# Mutational analysis of a nanobody designed against an archaeal winged helix-turn-helix protein

A loop arginine, held by two binder aspartates, was the most distinctive residue of the site. It lay near a patch of helical residues on the target, an ArnR1-like winged helix-turn-helix domain-containing protein from a Nitrososphaerota archaeon. All structures and changes in binding described here were predicted, not measured.

Target sequence: MRYRSRAEIIATLLKAGLRGASKTKLMYSAMLSYEQLQAYLKFTQEKGLIAQEGGLPRYATTAKGMRFLERYAKIGHLLTPVEKTVELPNAPVKPTTPKPGPAADAQ

Starting nanobody (VHH), numbered sequentially along the chain: QLQLVESGGGLVQAGGSMRLSCAASGFTGSYDMGWHRQAPGKQRELVAKIIDGIAIYDDSVKGRFTISRDNTKNTVYLQMNSLKVEDTAVYYCAAWRLSDGSFYYYWGQGTQVTVSS

Structure prediction before any mutation:
């Protein structure tokens, strides 16, 4: 079993919410118990990273949540050799390499 | 080379209408598209997105803006009606996807929309 940082768990939830997700889908995607999911949903909603989609029993990643994912991916870029990354003028160029994720700061 | 090119911005009077277009080139595979905006001194925020043909709007624009997508042209549109001074911002076309667990997020250079009273 691999340990996951809080940042990695949040990123997994936000990735699952990019196209809208039920609580059940969020649980399975992030491999969380119901109790863990409730805690992470409360936190991510309070920080404005995910929100309930109006008219549906679904959660959707907000613009702020997408910015979190972009920044999280940039941290993984710092572990990639410099010559691997190419930046384009009108888009974030950094290919995001999946990684085990560094430990998140403690709350 | 992945590129998003916005067009259609400019100056418009409050109550007026404007249509933005965004042409995507170099994108292969499945991706979602939408429009974000950034007002002076504020963070970039989602305006509208379209996922599997379903349009989703920020509450501030619901009923006034309409997003649509022509997959045969890889183009997304934003029809903006009943424009308000508060809609003044740089509007960015955005495209994103997950591939092998990695998040890819692209946006264009932006097009200025200015709503005068």
């Amino acid at each position: 079993m691999r340990y996951r940082s809080r940042a990695e768990i949040i990123a997994t939830l936000l990735k699952a919410g990019l196209r809208g997700a039920s609580k059940t889908k969020l649980m399975y995607s992030a491999m969380l118990s119901y109790e863990q999911l409730q805690a992470y949903l409360k936190f991510t909603q309070e920080k404005g990273l995910i929100a309930q989609e109006g008219g549906l029993p679904r959660y959707a990643t907000t613009a702020k949540g997408m910015r979190f994912l972009e920044r999280y991916a940039k941290i993984g870029h710092l572990l990639t050799p410099v010559e691997k990354t190419v930046e384009l003028p009108n888009a974030p160029v950094k290919p995001t390499t999946p990684k085990p994720g560094p430990a998140a700061d403690a709350q | 080379q992945l590129q998003l090119v916005e067009s259609g911005g400019g100056l418009v009077q409050a109550g007026g209408s404007m249509r933005l277009s965004c042409a995507a080139s170099g994108f292969t595979g499945s991706y979602d598209m939408g429009w974000h905006r950034q007002a002076p001194g504020k963070q970039r925020e989602l305006v509208a997105k379209i996922i599997d043909g379903i349009a989703i709007y920020d509450d501030s624009v619901k009923g006034r803006f309409t997003i649509s997508r022509d997959n045969t042209k890889n183009t997304v549109y934003l029809q903006m009606n009943s424009l308000k001074v508060e809609d003044t911002a740089v509007y960015y076309c955005a495209a994103w996807r997950l591939s092998d667990g990695s998040f890819y997020y692209y946006w264009g250079q932006g097009t200025q929309v200015t709503v005068s009273s």

In the starting model, binder D32 (CDR1) and D52 (CDR2) formed salt bridges with that arginine, target R19, and binder I51 rested against it. In CDR3, W96, L98, G101, F103 and Y105 met the helical patch, while framework H36 touched target A63. Each mutant was made from the working design, the best obtained up to that point. Residues below belong to the binder unless assigned to the target.

(1) G101I, S102D, F103M and Y104L altered consecutive CDR3 positions. The G101 backbone had hydrogen-bonded to target K15, and F103 had lain against target L18, M66 and L69; the other two had no stable contact. The mutant was predicted to bind far less avidly than the working design. It could not be placed reliably on the target, possibly because the loop had lost both a flexible glycine and an aromatic contact.

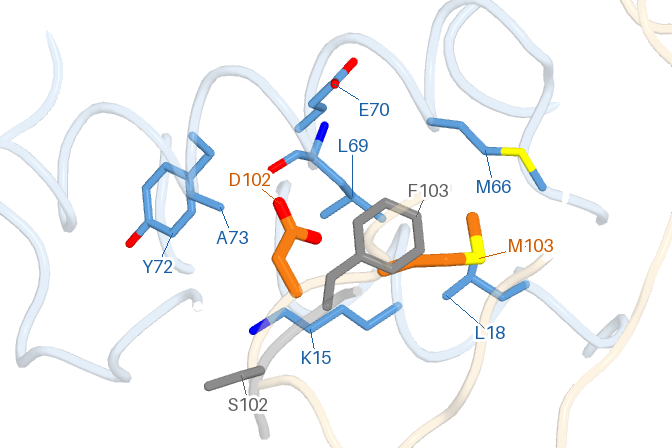
F103M and S102D, overlaid on the earlier pose near target L18, M66 and L69, with old side chains gray, new ones orange and target residues blue. These views use one predicted model apiece and draw its polar contacts as dashes; the text follows the consensus of the predictions, so the two can differ.

(2) F103H replaced the ring contacting target L18, M66 and L69, and Y106M changed a residue with no steady partner. Following these mutations, the nanobody was expected to bind much more weakly. No dependable pose emerged. Histidine is smaller and more polar than phenylalanine and may have suited these hydrophobic neighbors poorly.

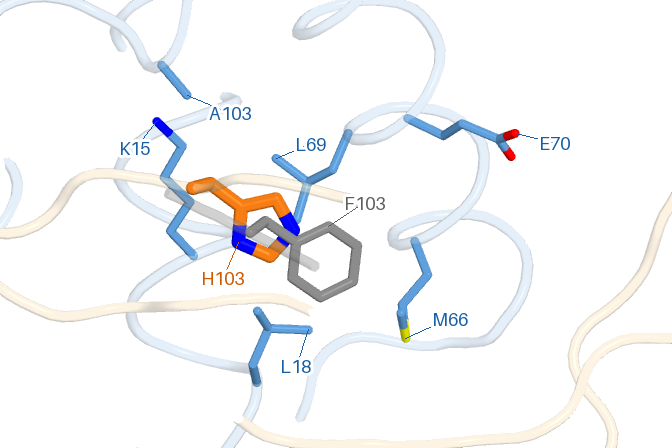
F103H beside target L18, M66 and L69.

(3) L98I changed the leucine touching target K15, and F103W enlarged the ring on the hydrophobic patch. As modeled, the pair appeared to impair binding severely. The new contacts were unresolved, although altered branching or added bulk could have disturbed the fit.

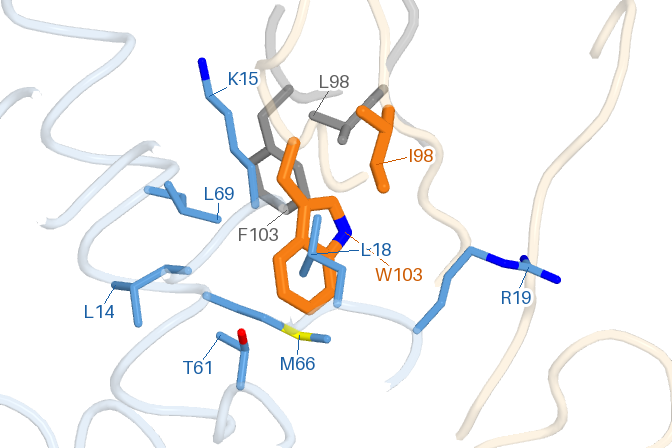
F103W and L98I, overlaid on the earlier pose near target K15, L18, M66 and L69.

(4) L98F placed a ring at the contact with target K15, and Y105F removed the hydroxyl from the tyrosine lying against target E70. This form performed far worse than the working design in the prediction. Its placement was uncertain, so crowding at position 98 remained only a possible cause.

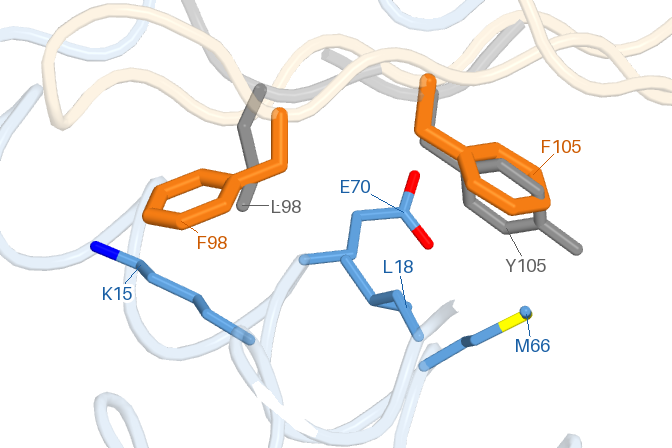
Y105F and L98F, overlaid on the earlier pose near target K15, L18, M66 and E70.

(5) D32Y removed a carboxylate paired with target R19, and F103W enlarged the residue facing target L18, M66 and L69. All told, the mutant was computed to bind more weakly. No reliable complex was obtained, and either the lost charge or the larger ring could have contributed.

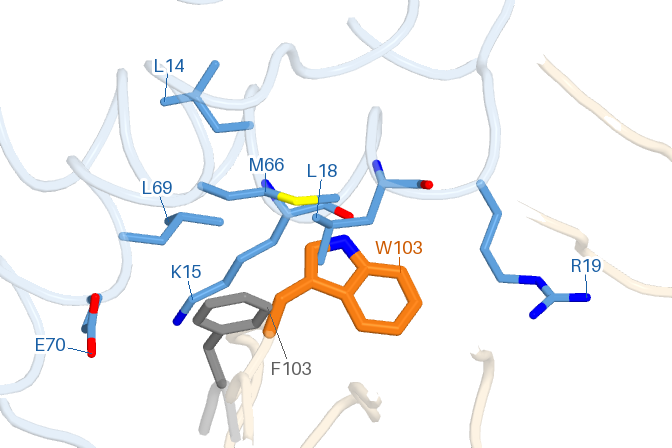
F103W, overlaid on the earlier pose near target L18, R19, M66 and L69.

(6) S99A changed a CDR3 residue without a stable contact, and Y105L replaced the ring against target E70 with a smaller aliphatic group. Judged against the working design, the mutant's predicted hold was much firmer, and both mutations were carried forward. The pose shifted, L105 kept the contact with target E70, and F103 now reached that glutamate too; A99 remained unengaged. Leucine may have let CDR3 settle more favorably against the helix, although neither mutation was tested alone.

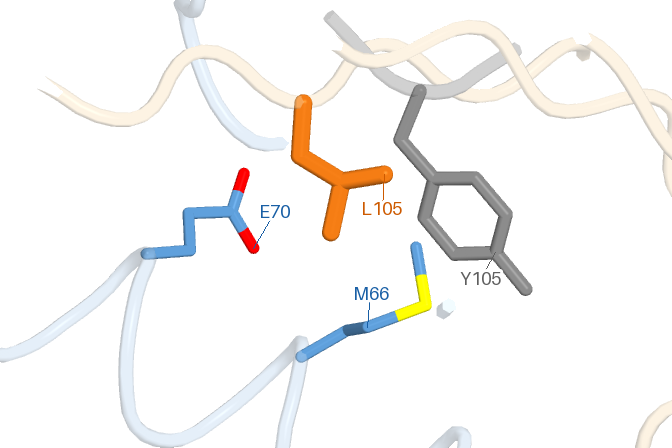
Y105L beside target M66 and E70.

(7) D52E lengthened an acid paired with target R19, and L105Q put an amide at the contact with target E70. The mutant was likely to bind far less avidly than the working design, according to the model. In a shifted pose, E52 kept the salt bridge and also leaned on the arginine, whereas Q105 only grazed target M66 and E70. Poorer packing at 105, or displacement by the longer acid, could have accounted for the loss.

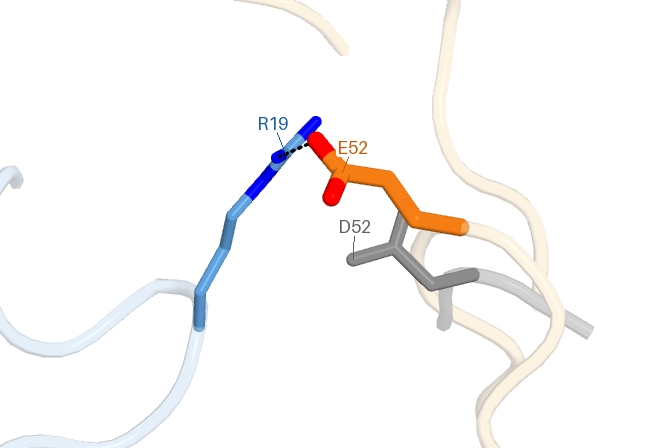
D52E beside target R19.

(8) D32E, I51W and D52Y altered the residues surrounding target R19, while Y106I changed a position with no steady contact. Following these mutations, predicted binding was much weaker. The model gave no trustworthy pose. Two bulky rings and the loss of a carboxylate may have left the arginine poorly accommodated.

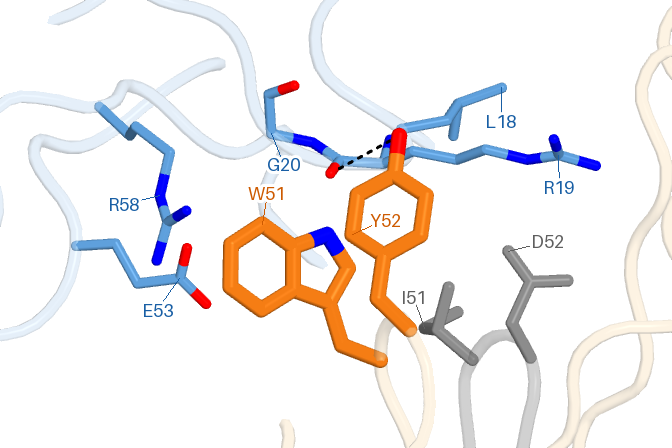
I51W and D52Y near target R19, E53 and R58.

(9) D32N neutralized a salt-bridge partner of target R19, and L105Y restored tyrosine at the contact with target E70. In the model, this combination appeared to impair binding greatly. Its contacts could not be assigned, but it plausibly weakened the attraction to the arginine while undoing the CDR3 adjustment of mutant 6.

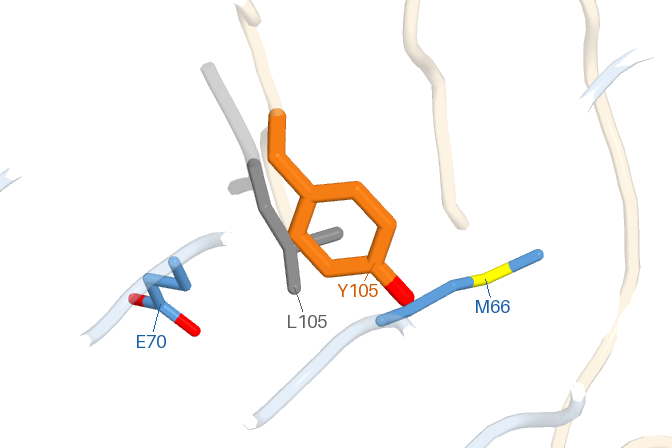
L105Y beside target M66 and E70.

(10) W96L reduced the side chain resting on target M66, and L98E introduced a charge where leucine by now touched target K15 and L18. This form was predicted to perform far worse than the working design. No pose was well supported. Any attraction between glutamate and the lysine presumably failed to offset the lost hydrophobic surface.

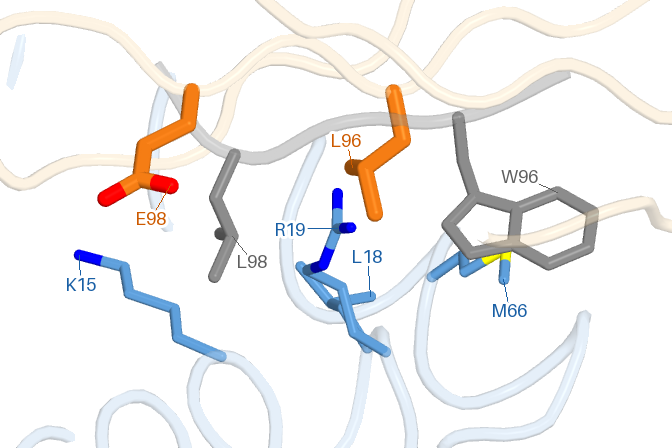
W96L and L98E near target K15, L18 and M66.

(11) D52S, L98V, Y104E and L105Y were combined. D52 had paired with target R19, L98 had touched target K15 and L18, and L105 had met target E70; Y104 had no regular partner. All told, the mutant was expected to bind more weakly. It adopted a different pose, with V98 against target T62, S52 skimming target A63, R67 and E70, Y105 brushing target E53, and E104 unengaged. Losing a salt bridge may have helped release the original orientation.

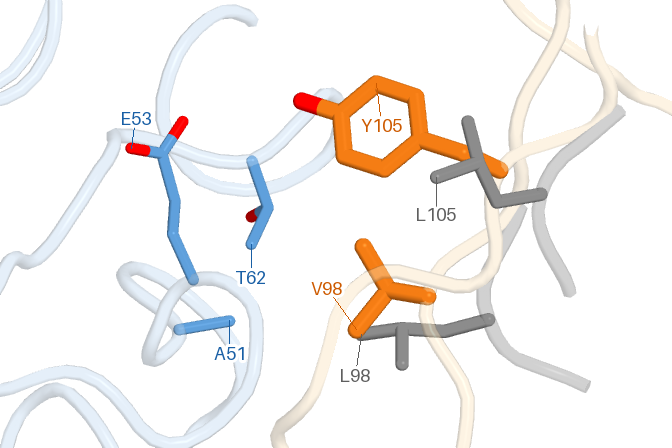
L98V and L105Y near target A51, E53 and T62, with the earlier binder overlaid on the new pose.

(12) L98I and F103W were revisited in the working design, where L98 touched target K15 and L18, and F103 touched target L18, M66, L69 and E70. Judged against that design, the modeled hold was much looser. As with mutant 3, no reliable pose was found, suggesting that the pair fitted poorly with either tyrosine or leucine at 105.

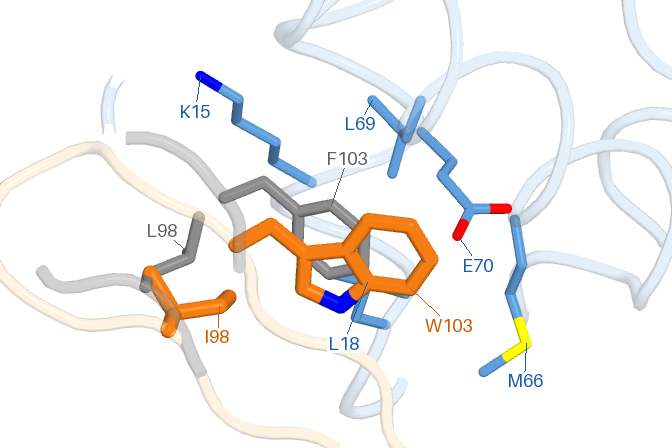
F103W and L98I near target K15, L18, M66, L69 and E70.

(13) T28I in CDR1, I54T in CDR2, and D100G and S102D in CDR3 changed residues that lacked stable target contacts. The mutant was predicted to bind more avidly than the working design, and all four mutations were carried forward. The pose shifted, but none of the new residues engaged the target steadily, so direct contacts did not explain the gain.

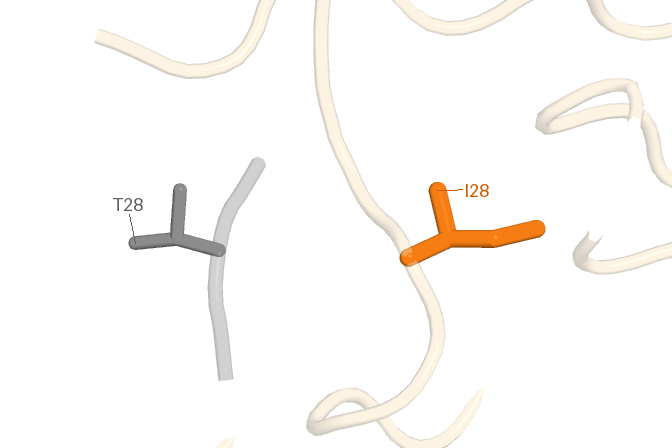
T28I, with the earlier binder overlaid on the new pose and no target residue close enough to be drawn.

(14) L98T, G100D, G101Y and L105Y remodeled CDR3. L98 had touched target K15 and L18, the G101 backbone had bonded to that lysine, and L105 now lay against target M66 and E70; G100 had no steady partner. Following these mutations, computed binding was far weaker. T98 kept only the lysine, which D100 brushed, while Y101 and Y105 preserved their predecessors' contacts. Reduced cover of target L18 may have contributed, as may the replacement of two flexible glycines.

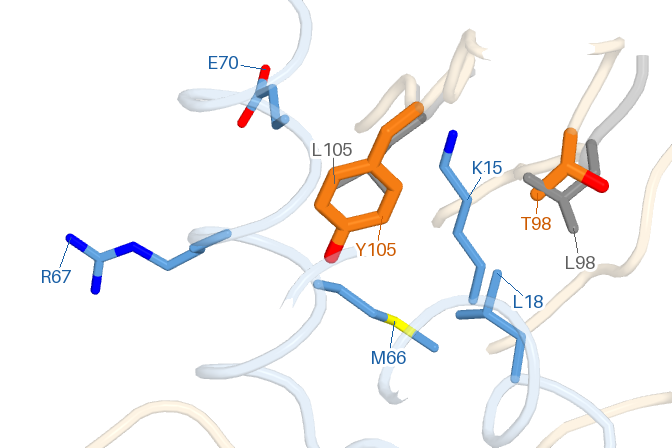
L105Y and L98T near target K15, L18, M66 and E70.

(15) W96Y changed the ring on target M66, and L98F enlarged the residue on target K15 and L18. When modeled, the two appeared to impair binding sharply. The nanobody could not be positioned with confidence. Both replacements offered ample nonpolar surface, suggesting that shape mattered as well.

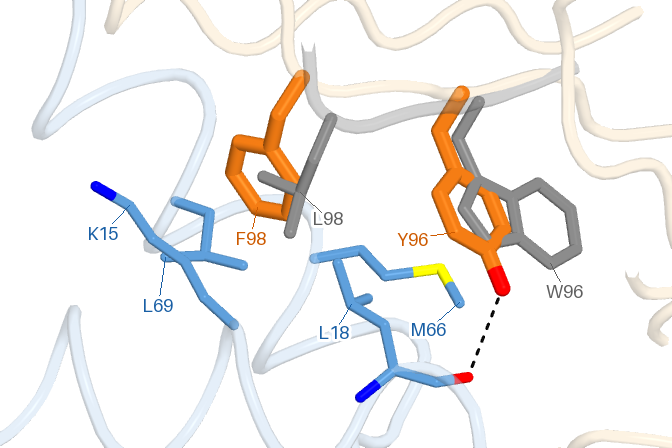
L98F and W96Y near target K15, L18, M66 and L69.

(16) D32E extended an acid paired with target R19, and F103W enlarged the ring on target L18, M66, L69 and E70. This form performed worse than the working design in the calculation. In a shifted pose, E32 kept the salt bridge and lay against the arginine, while W103 exchanged target M66 for target K15. W96 gained packing and a hydrogen bond to the backbone at target L18, but L98 lost that leucine and G101 lost its bond to target K15. The larger side chains may have displaced CDR3 at a cost that the new contacts did not repay.

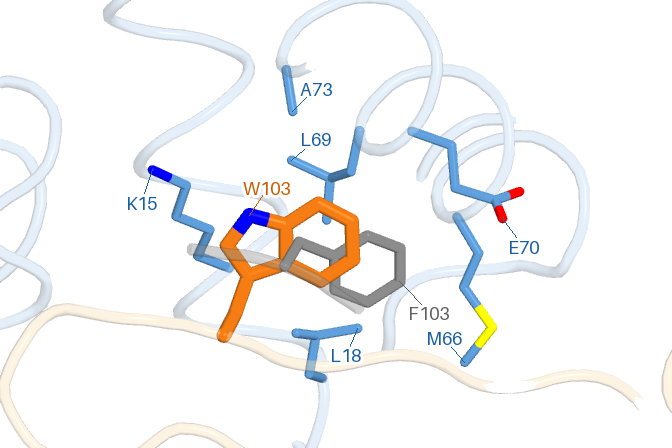
F103W among target K15, L18, M66, L69 and E70.

(17) I51D introduced an acid where isoleucine rested on target R19, and F103Y added a hydroxyl to the ring on the hydrophobic patch. All told, the mutant was predicted to bind much more weakly. The pose shifted, D51 scarcely reached the arginine, and Y103 lost target M66. K49 gave up a salt bridge with target E53 for a hydrogen bond to the backbone of target L18, while D32 gained packing on target R19 and W96 on target L18. Added polarity at one or both nonpolar contacts was a plausible cause.

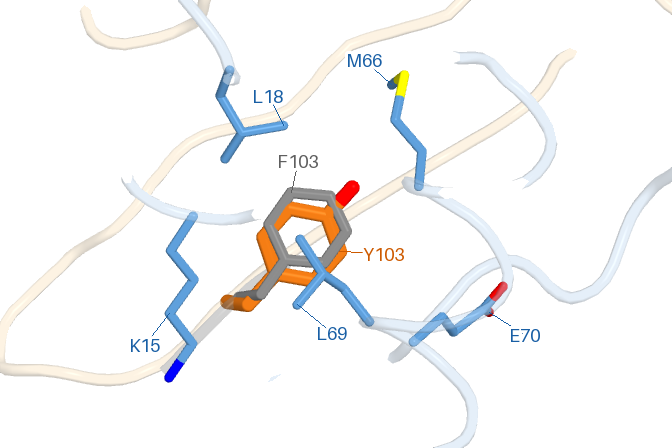
F103Y near target L18, M66, L69 and E70, with the earlier binder overlaid on the new pose.

(18) I51V shortened the side chain on target R19, and L105S replaced the leucine on target M66 and E70. Judged against the working design, the predicted hold was neither appreciably firmer nor looser, and the mutations were not retained. V51 only grazed target L18 and R19, but D52 gained packing on the arginine. S105 lost the methionine yet touched and hydrogen-bonded to target E70, which also gained a hydrogen bond from W107. These additions may have balanced the reduced hydrophobic contact.

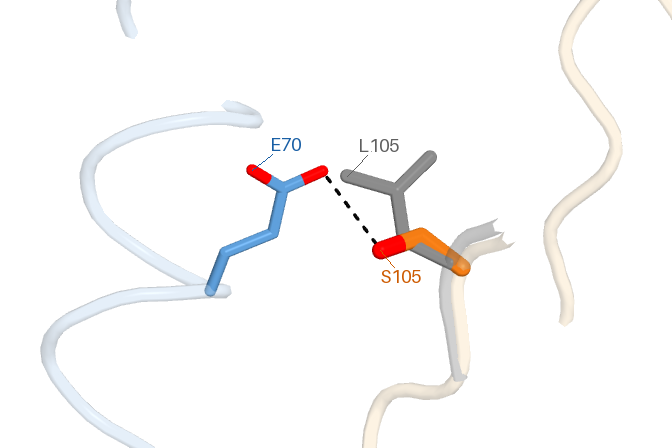
L105S beside target E70, with the earlier binder overlaid on the new pose.

(19) G101V added a branched side chain where the backbone bonded to target K15, and F103H changed the ring on target L18, M66, L69 and E70. The mutant was expected to bind far less avidly than the working design. No credible pose resulted. As in mutant 2, histidine may have matched the patch poorly, and valine may also have restricted the loop.

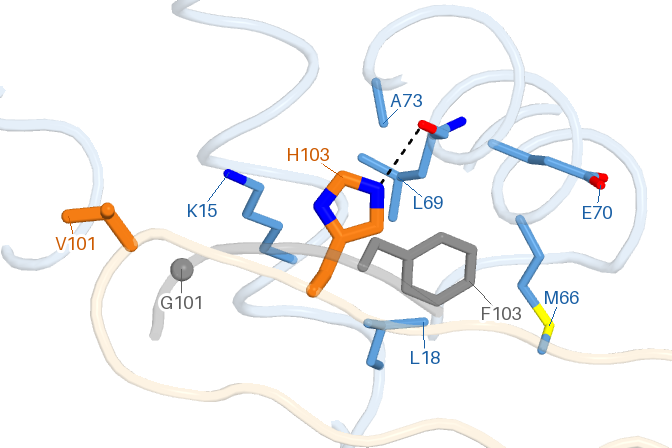
F103H and G101V near target K15, L18, M66, L69 and E70.

The best design overall was mutant 13, carrying T28I, I54T, S99A, D100G, S102D and Y105L. It was predicted to bind far better than the starting nanobody, and its interface was modeled with moderate confidence.

Final sequence: QLQLVESGGGLVQAGGSMRLSCAASGFIGSYDMGWHRQAPGKQRELVAKIIDGTAIYDDSVKGRFTISRDNTKNTVYLQMNSLKVEDTAVYYCAAWRLAGGDFYLYWGQGTQVTVSS

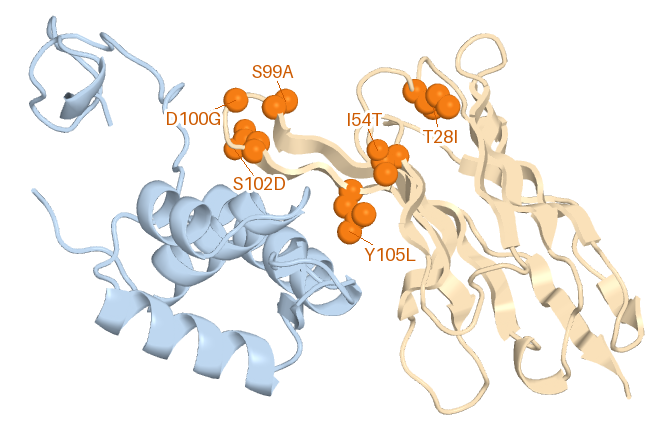
The final complex, with the target pale blue, the binder pale orange and side chains that differ from the start shown as orange spheres.

The predictions favored a binder that combined charge pairing at the target's loops with nonpolar packing on its helices. Target R19 was best served by aspartates at 32 and 52 and an aliphatic residue at 51, while K49 paired with target E53. On the helices, the preferred arrangement placed W96 on target M66, L98 on target K15 and L18, the G101 backbone at target K15, and F103 across target L18, M66, L69 and E70. Position 105 favored leucine, with serine comparable when accompanied by I51V.

The predictions disfavored every mutant that replaced either aspartate, W96, L98, G101 or F103, even conservatively. The same held for those introducing tryptophan or aspartate at 51, or glutamine or an aromatic ring at 105. Because mutations were always made in combination, these preferences were inferred from recurring patterns and not established one position at a time.